# Varying a minibinder against a bdelloid F-box protein

A tryptophan, with its broad aromatic ring, stood out on a β-strand at the modelled binding site of an F-box domain-containing protein from Bdelloidea. The target sequence may represent just one domain of that protein, and its partner was a 63-residue minibinder. Nothing was measured: all structures and outcomes here were computed predictions.

Target sequence: MENAFIQLFDLPDEILIIIFKKLNNVELLYSLMDVNKRLNQILHDPIFTDRLSLVKVTSNGLAYPLVDAVLDRFCLQIVPEIHNKIKWLSLESLSMERILLATDYPNLCGLGLYNMNEKTAMRFFRGNEFDFHFF

Starting binder: MKKYTPIEMQIEDENGNVWSGDILLVDGKIQKLTVISHTVDPDEDPELELEDKDGNVYTFEPQ

Structure prediction before any mutation:
């Protein structure tokens, strides 16, 4: 009657944690956060929330923004849910402003900003001045 | 009363120059910062300094 196929979520929490530790945290949170109460409890463990790297690094070592759909869900849903659990946040220049403005980060210990240039530094560090005459 | 929290900040530019220093968060938010010194001239010591609106200066060390 019942087939021999075992669904991932039939596994004990301890086994799921072992599996999740081997996965990319951004992909894990994007796919599984807010699916159900059990998964949320597992994913709120510091192992998965302490360090959030919202940057894609290619095999050439170049840093790129995540796809817009992923950034949207992080900015609007995931980051606000775990903002008090993030200790280290890594961002790249094109998306950093929207993520830093999405919420406060009360327990942040460190921040990595990647791919910074004069144009991005002018916008972020000098604020919303509409007159960018030196860049 | 505002809460000030020191955090480590690491900045990497497009050319791979890496800078590290500490900045202050105010109520968990990064404040706007102004570049007041920046040099990567190979004939000089590299330098990066930022300043917030309250006059706090943040000195960054090359890595």
């Amino acid at each position: 009657m019942e087939n021999a196929f075992i669904q991932l979520f039939d596994l004990p929490d301890e086994i799921l944690i072992i599996i999740f530790k081997k996965l990319n945290n951004v992909e894990l949170l994007y796919s599984l956060m807010d699916v159900n109460k059990r998964l949320n409890q597992i994913l709120h463990d510091p192992i998965f929330t302490d360090r959030l790297s919202l940057v894609k690094v290619t095999s050439n070592g170049l840093a790129y923004p995540l796809v817009d759909a992923v950034l949207d869900r992080f900015c609007l849903q995931i980051v606000p849910e775990i903002h008090n659990k993030i200790k280290w946040l890594s961002l790249e220049s094109l998306s950093m402003e929207r993520i830093l403005l999405a919420t406060d980060y009360p327990n942040l210990c460190g921040l990595g900003l990647y791919n910074m240039n004069e144009k991005t530094a002018m916008r972020f560090f000098r604020g919303n001045e509409f007159d960018f005459h030196f860049f | 009363m505002k809460k000030y929290t020191p955090i480590e900040m690491q900045i990497e530019d497009e050319n791979g120059n890496v800078w590290s220093g500490d900045i202050l968060l105010v109520d968990g938010k990064i404040q706007k910062l102004t570049v007041i010194s920046h040099t990567v001239d190979p004939d000089e010591d590299p330098e990066l300094e930022l300043e917030d609106k309250d006059g706090n200066v943040y000195t960054f060390e090359p890595q």

In the starting model, the binder's first strand ran alongside a target strand, with binder residues E8, Q10, E12 and E14 making backbone hydrogen bonds to the target stretch from C109 to M116. Binder residues between L25 and L33 supplied further contacts. Each candidate below carried one or two changes to the binder and was ranked against the reference, the best design up to that point.

## 1. Q10M and L50V

Binder Q10, on the first strand, made backbone hydrogen bonds with target L111 and L113, while binder L50, on the fourth, had no lasting contact with the target. With methionine and valine in their places, the binder was predicted to bind about as well as before.

M10 kept the backbone bonds and leaned against target W88, and V50 stayed out of contact. The added nonpolar contact brought no evident net gain, and the starting design remained the reference.

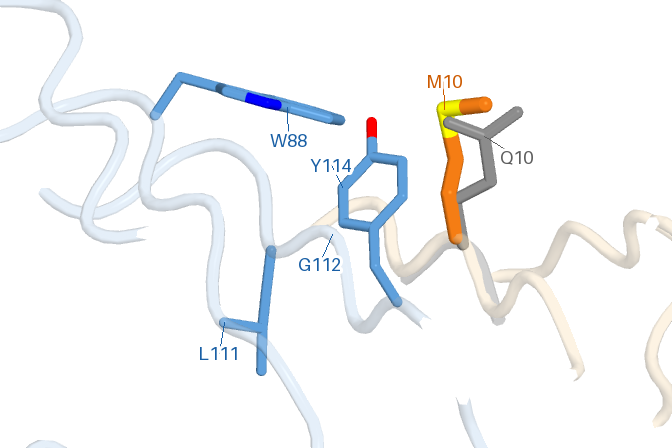
Q10M, with the old side chain in gray, the new one in orange, and target W88, L111, G112 and Y114 in blue. Each close-up shows one of several predicted models, with close polar atoms joined by dashes; some don't hold up in repeat predictions, and the text doesn't count them.

## 2. Q10E

The same glutamine, paired through its backbone with target L111 and L113, became glutamate, which has a similar shape but a negative charge. Against the reference, Q10E likely won on predicted binding.

E10 preserved the pairing and also lay against target Y114, forming a hydrogen bond to it. A carboxylate is a good acceptor for a tyrosine hydroxyl, which may have helped in this version of the binder. Q10E was carried forward.

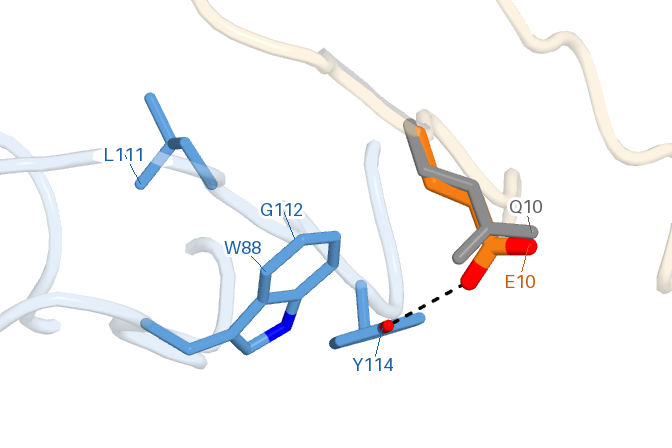
Q10E beside target W88, L111, G112 and Y114.

## 3. K32P and E47S

Binder K32, in a loop, only grazed target E97, F124 and R126, and binder E47, on the fourth strand, had no persistent partner on the target. In the K32P and E47S variant, predicted recognition of the target was better.

P32 merely brushed target F124 and S47 remained out of contact, but the binder settled into a different position. Proline may have stiffened the loop, or removing a lysine may have eased repulsion near target R126. The contacts did not explain the gain, and neither change was tested alone. Both joined the reference.

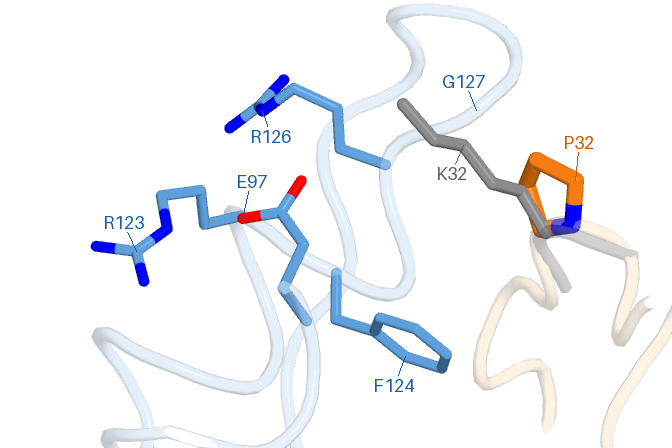
K32P near target E97, F124, R126 and G127.

## 4. K53F

Binder K53, a loop residue with no regular target contact, was replaced by phenylalanine. The binder ended up with about the same predicted affinity.

F53 rested against target R126. An aromatic ring can lie favorably along an arginine, but any benefit here seemed too small to matter. The reference kept its lysine.

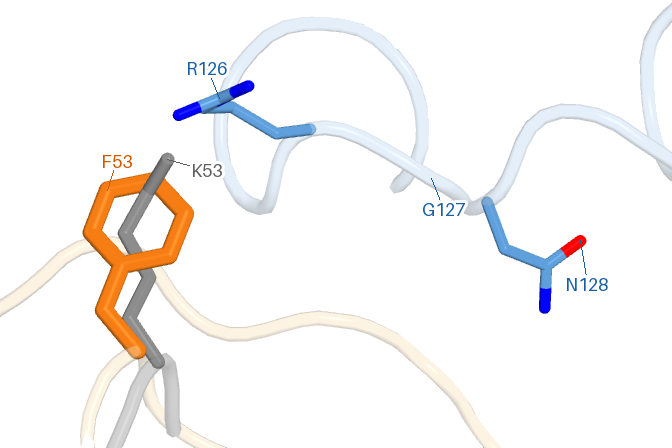
K53F with target R126, G127 and N128.

## 5. E10M

Methionine replaced binder E10, which had touched and hydrogen-bonded to target Y114 while pairing with target L111 and L113. Against the reference, E10M likely tied on computed binding.

M10 retained only the backbone bonds. The tie tempered the lesson of candidate 2: the link to target Y114 was apparently dispensable in a binder that also carried P32 and S47. E10 stayed in the reference.

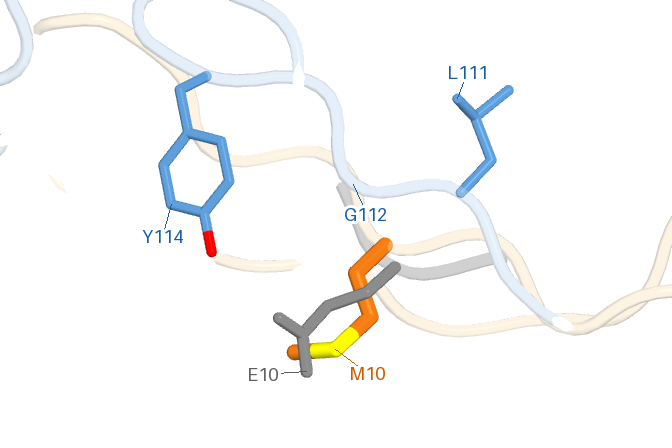
E10M alongside target L111, G112 and Y114.

## 6. E12M and K29H

On the first strand, binder E12 paired with target L113 and M116, lay against Y114 and hydrogen-bonded to the backbone of N115. Binder K29, in a loop, touched target D104. In the E12M and K29H variant, modelled recognition was poorer.

M12 maintained the strand pairing and the contact with target Y114, and H29 still reached target D104, but binder E10 lost its hold on Y114. A disturbance around that tyrosine, or less positive charge beside the aspartate, could have contributed. The two changes could not be separated, and neither was kept.

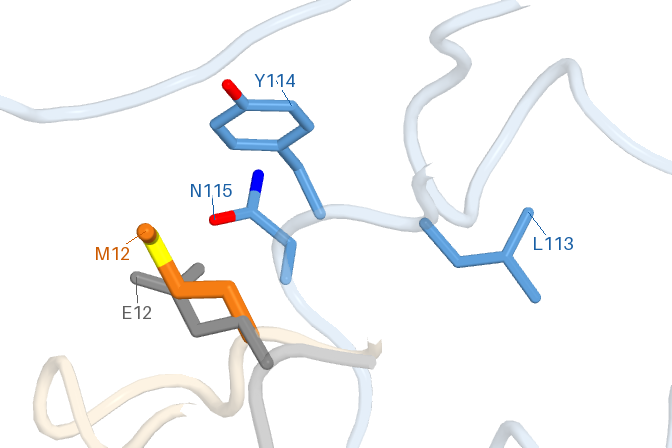
E12M next to target L113, Y114 and N115.

## 7. E14N

Binder E14, in the loop after the first strand, shared a backbone hydrogen bond with target M116 and touched N117. With asparagine there, the binder was expected to bind about as well as before.

N14 made the same contacts, suggesting that they required neither the charge nor the full length of glutamate. The reference was unchanged.

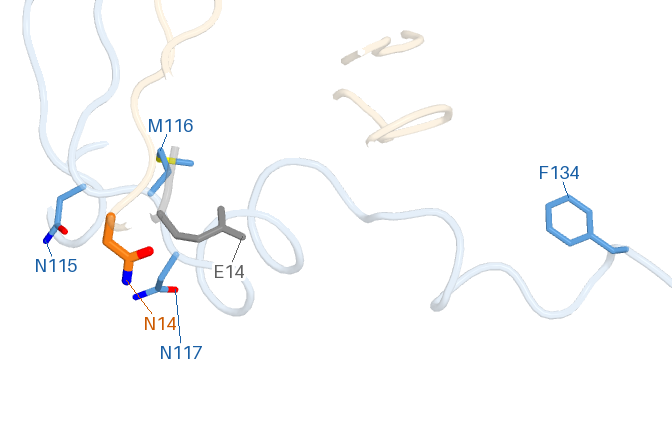
E14N among target N115, M116, N117 and F134.

## 8. T34V

Binder T34, on the third strand, had only a glancing contact with target F125; valine swapped its hydroxyl for a methyl group. In the prediction, T34V likely tied with the reference on binding.

V34 had no consistent contact with the target. So marginal a position probably offered little surface for a more hydrophobic side chain to bury, and T34 was retained.

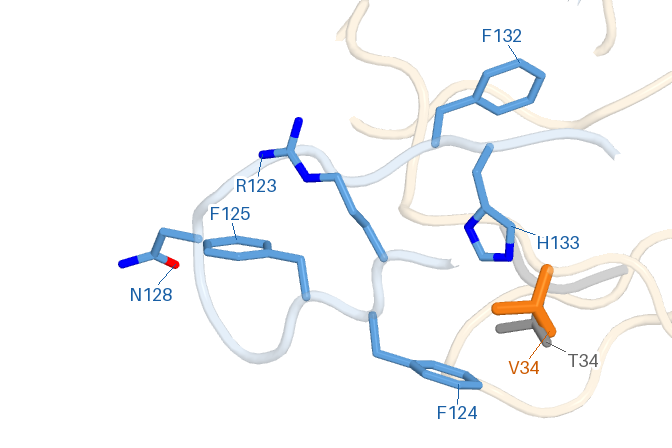
T34V near target F124, F125, F132 and H133.

## 9. I7F and E8I

These first-strand neighbors changed together. Binder I7 sat against target L108 and C109, while binder E8 touched target W88 and paired with the backbone of C109 and L111. Predicted recognition of the target was poorer in this variant.

F7 extended its contacts to target G110 and L111, I8 kept those of the glutamate, and binder E10 reached target W88. However, the binder shifted, and its L25, G28 and K29 lost their respective contacts with target L108, Y105 and D104. The bulkier ring may have levered that patch apart, although E8I could also have played a part. Both changes were dropped.

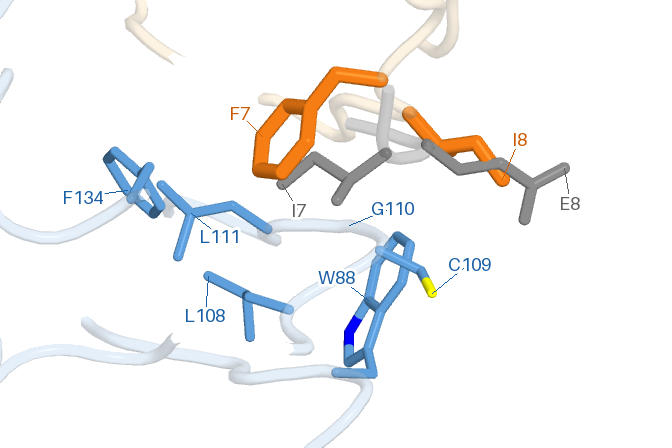
I7F and E8I with target W88, L108, C109, G110 and L111.

## 10. T34N

Binder T34, which skimmed target F125, was this time changed to asparagine. Computed binding ended up much as before.

N34 made no lasting contact, the binder moved, and its E10 no longer nestled against target Y114. With both a polar and a nonpolar replacement tolerated, the threonine side chain seemed to contribute little. The reference stood.

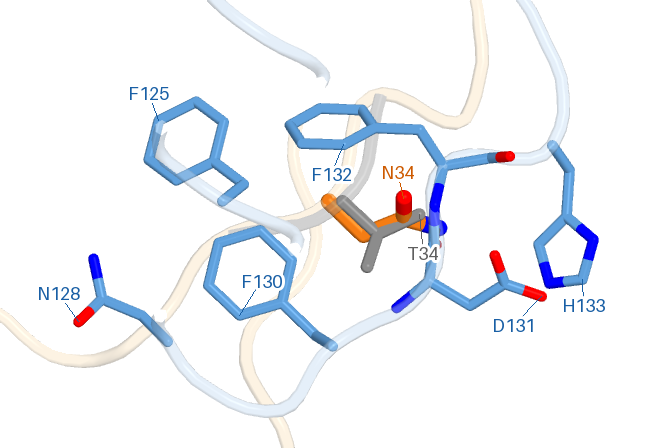
T34N near target F125, N128, D131 and F132.

## 11. E8L and L25A

Binder E8 lay against target W88 within the paired strand, and binder L25, on the second strand, met target L108. Against the reference, the combination of E8L and L25A likely lost on predicted binding.

L8 preserved the glutamate's contacts, but A25 fell short of the target. Binder I7 gained a contact with target G110 and binder T34 a backbone bond with target F125, while binder E10 let go of target Y114. Losing the hydrophobic contact between the leucines was a plausible cause, though it was not tested alone. Neither change was adopted.

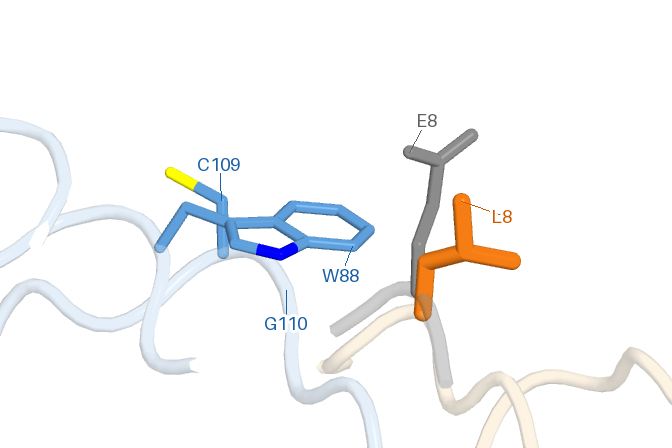
E8L beside target W88, C109 and G110.

## 12. E14L and K29G

Two binder loop residues changed: E14, which contacted target M116 and N117, and K29, which rested on target D104. In this variant, predicted recognition was far poorer.

L14 kept its predecessor's contacts and added target N115, whereas G29 lost touch with the target. Glycine removed a positive charge near an aspartate and may have loosened the loop, while leucine put a greasy side chain between polar asparagines. Either or both could have caused the large drop, and the pair was discarded.

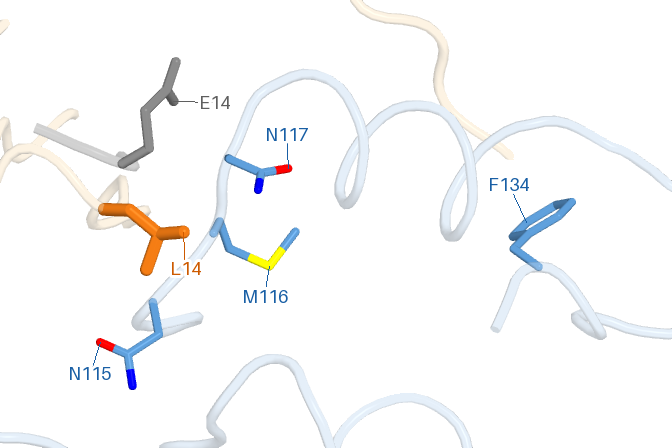
E14L among target N115, M116, N117 and F134.

## 13. I36T

Binder I36, on the third strand and without a stable target contact, became the smaller, more polar threonine. The binder was predicted to bind about as well as before.

T36 also stayed clear of the target. Elsewhere, binder I11 met target F134, and binder H38 touched target H133 and hydrogen-bonded to its backbone. These extra contacts did not improve the ranking, so I36 remained.

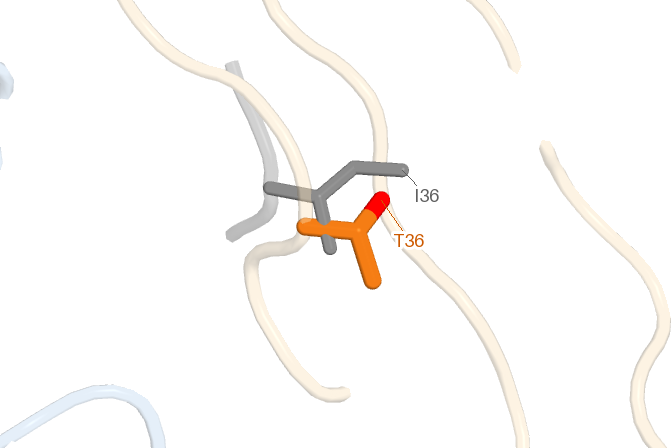
I36T, with no target residue close enough to be drawn.

## 14. K53E

Binder K53, still without a regular partner on the target, had its charge reversed by a change to glutamate. Against the reference, K53E likely won on modelled binding.

E53 formed a salt bridge with target R126. The binder also repositioned, bringing its L33 into a backbone hydrogen bond with that arginine, its I7 against target L111 and its D13 against target M116. Since phenylalanine had reached the same arginine without benefit, complementary charge was the likelier explanation. K53E was carried forward.

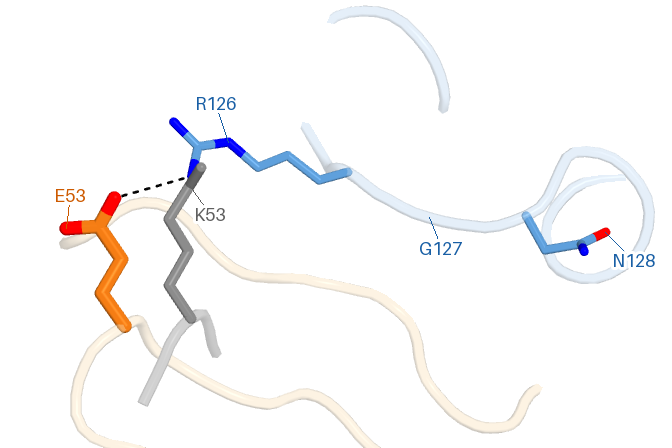
K53E with target R126, G127 and N128.

## 15. I11L and E12S

On the first strand, binder I11 contacted target M116, and binder E12 lay against target Y114 while pairing with L113, N115 and M116. In the I11L and E12S variant, computed recognition was poorer.

L11 traded target M116 for L113, F125 and F135. S12 kept the glutamate's contacts and added a hydrogen bond to the backbone of target N115. Binder D13 also parted from target M116, and binder H38 from target F135. Leucine's different branching may have upset the local fit, but serine's share was unknown. Neither change was retained.

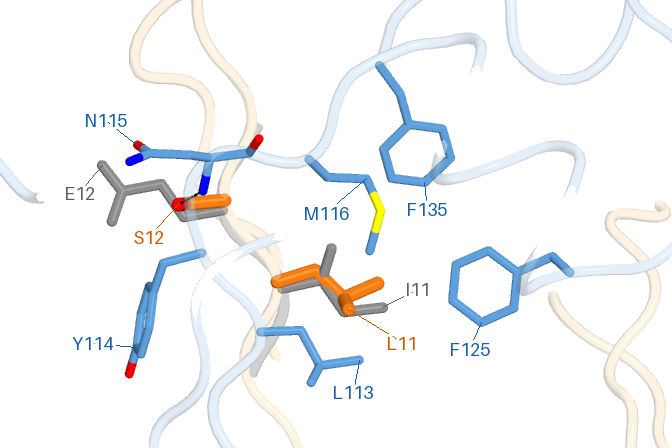
I11L and E12S with target L113, Y114, N115, M116, F125 and F135.

## 16. E8Y and H38L

Binder E8 touched target W88, while binder H38, on the third strand, hydrogen-bonded to the backbone of target D131 and sat against F134 and F135. With E8Y and H38L, predicted affinity ended up about the same.

Y8 held the strand pairing but did not engage the tryptophan. L38 kept both phenylalanine contacts without the hydrogen bond. The lost interactions appeared expendable, unless the changes offset each other. The reference stayed as it was.

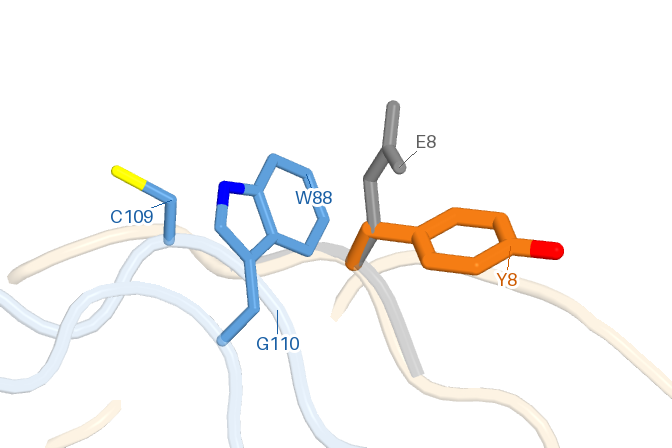
E8Y beside target W88, C109 and G110.

## 17. V35A

Binder V35, on the third strand, was tucked against target F125, D131 and F132 and shared a backbone hydrogen bond with R126. Trimmed to alanine, it gave a binder that likely lost to the reference on predicted binding.

A35 sustained none of those contacts, and binder D13 slipped away from target M116. Valine's branched side chain probably filled a hydrophobic space beside the phenylalanines that alanine could not. V35 was kept.

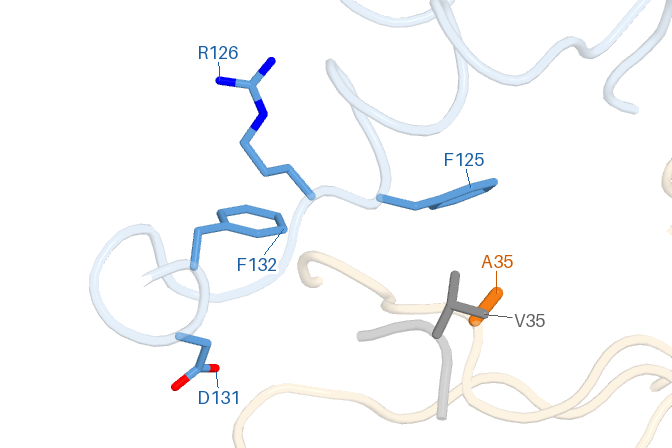
V35A with target F125, R126, D131 and F132.

## The final design and what the target favored

The best design was candidate 14, which combined Q10E, K32P, E47S and K53E. It ranked far above the start in predicted binding, and its interface was modelled with confidence.

Final binder: MKKYTPIEMEIEDENGNVWSGDILLVDGKIQPLTVISHTVDPDEDPSLELEDEDGNVYTFEPQ

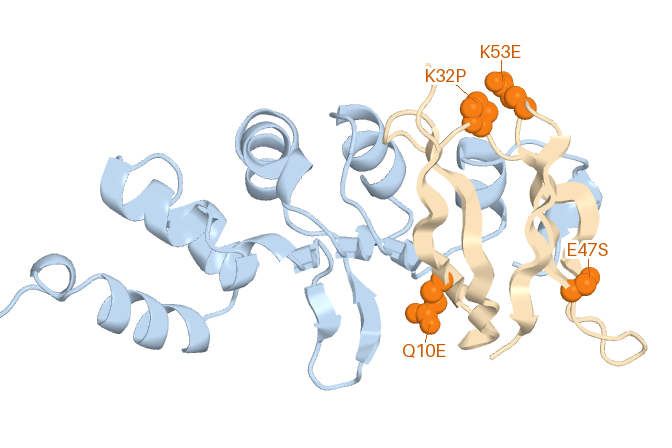
The final complex, with the target in pale blue, the binder in pale orange and the side chains that differ from the start as orange spheres.

The predictions favored a binder whose residues 8, 10, 12 and 14 paired through the backbone with the target stretch from C109 to M116. That pairing survived every substitution tried there, even in poorer candidates, so it was not sufficient by itself. At binder position 10, glutamate ranked above glutamine, although methionine later matched it.

Beyond the strand, the clearest preferences came from single changes: an acidic side chain at binder position 53 facing target R126, and valine over alanine at position 35, against target F125 and F132. Paired changes gave more tentative support to isoleucines at binder positions 7 and 11, glutamate at 12, leucine at 25 against target L108, lysine at 29 beside target D104, a polar residue at 14, and P32 together with S47. Binder positions 34 and 36 tolerated the replacements tried.

The models argued against shrinking binder V35 and, less certainly, against shrinking L25, enlarging I7 or replacing I11, E12 or K29. Overall, they favored a paired strand flanked by well-fitting aliphatic side chains, with opposite charges facing the target's charged loop residues.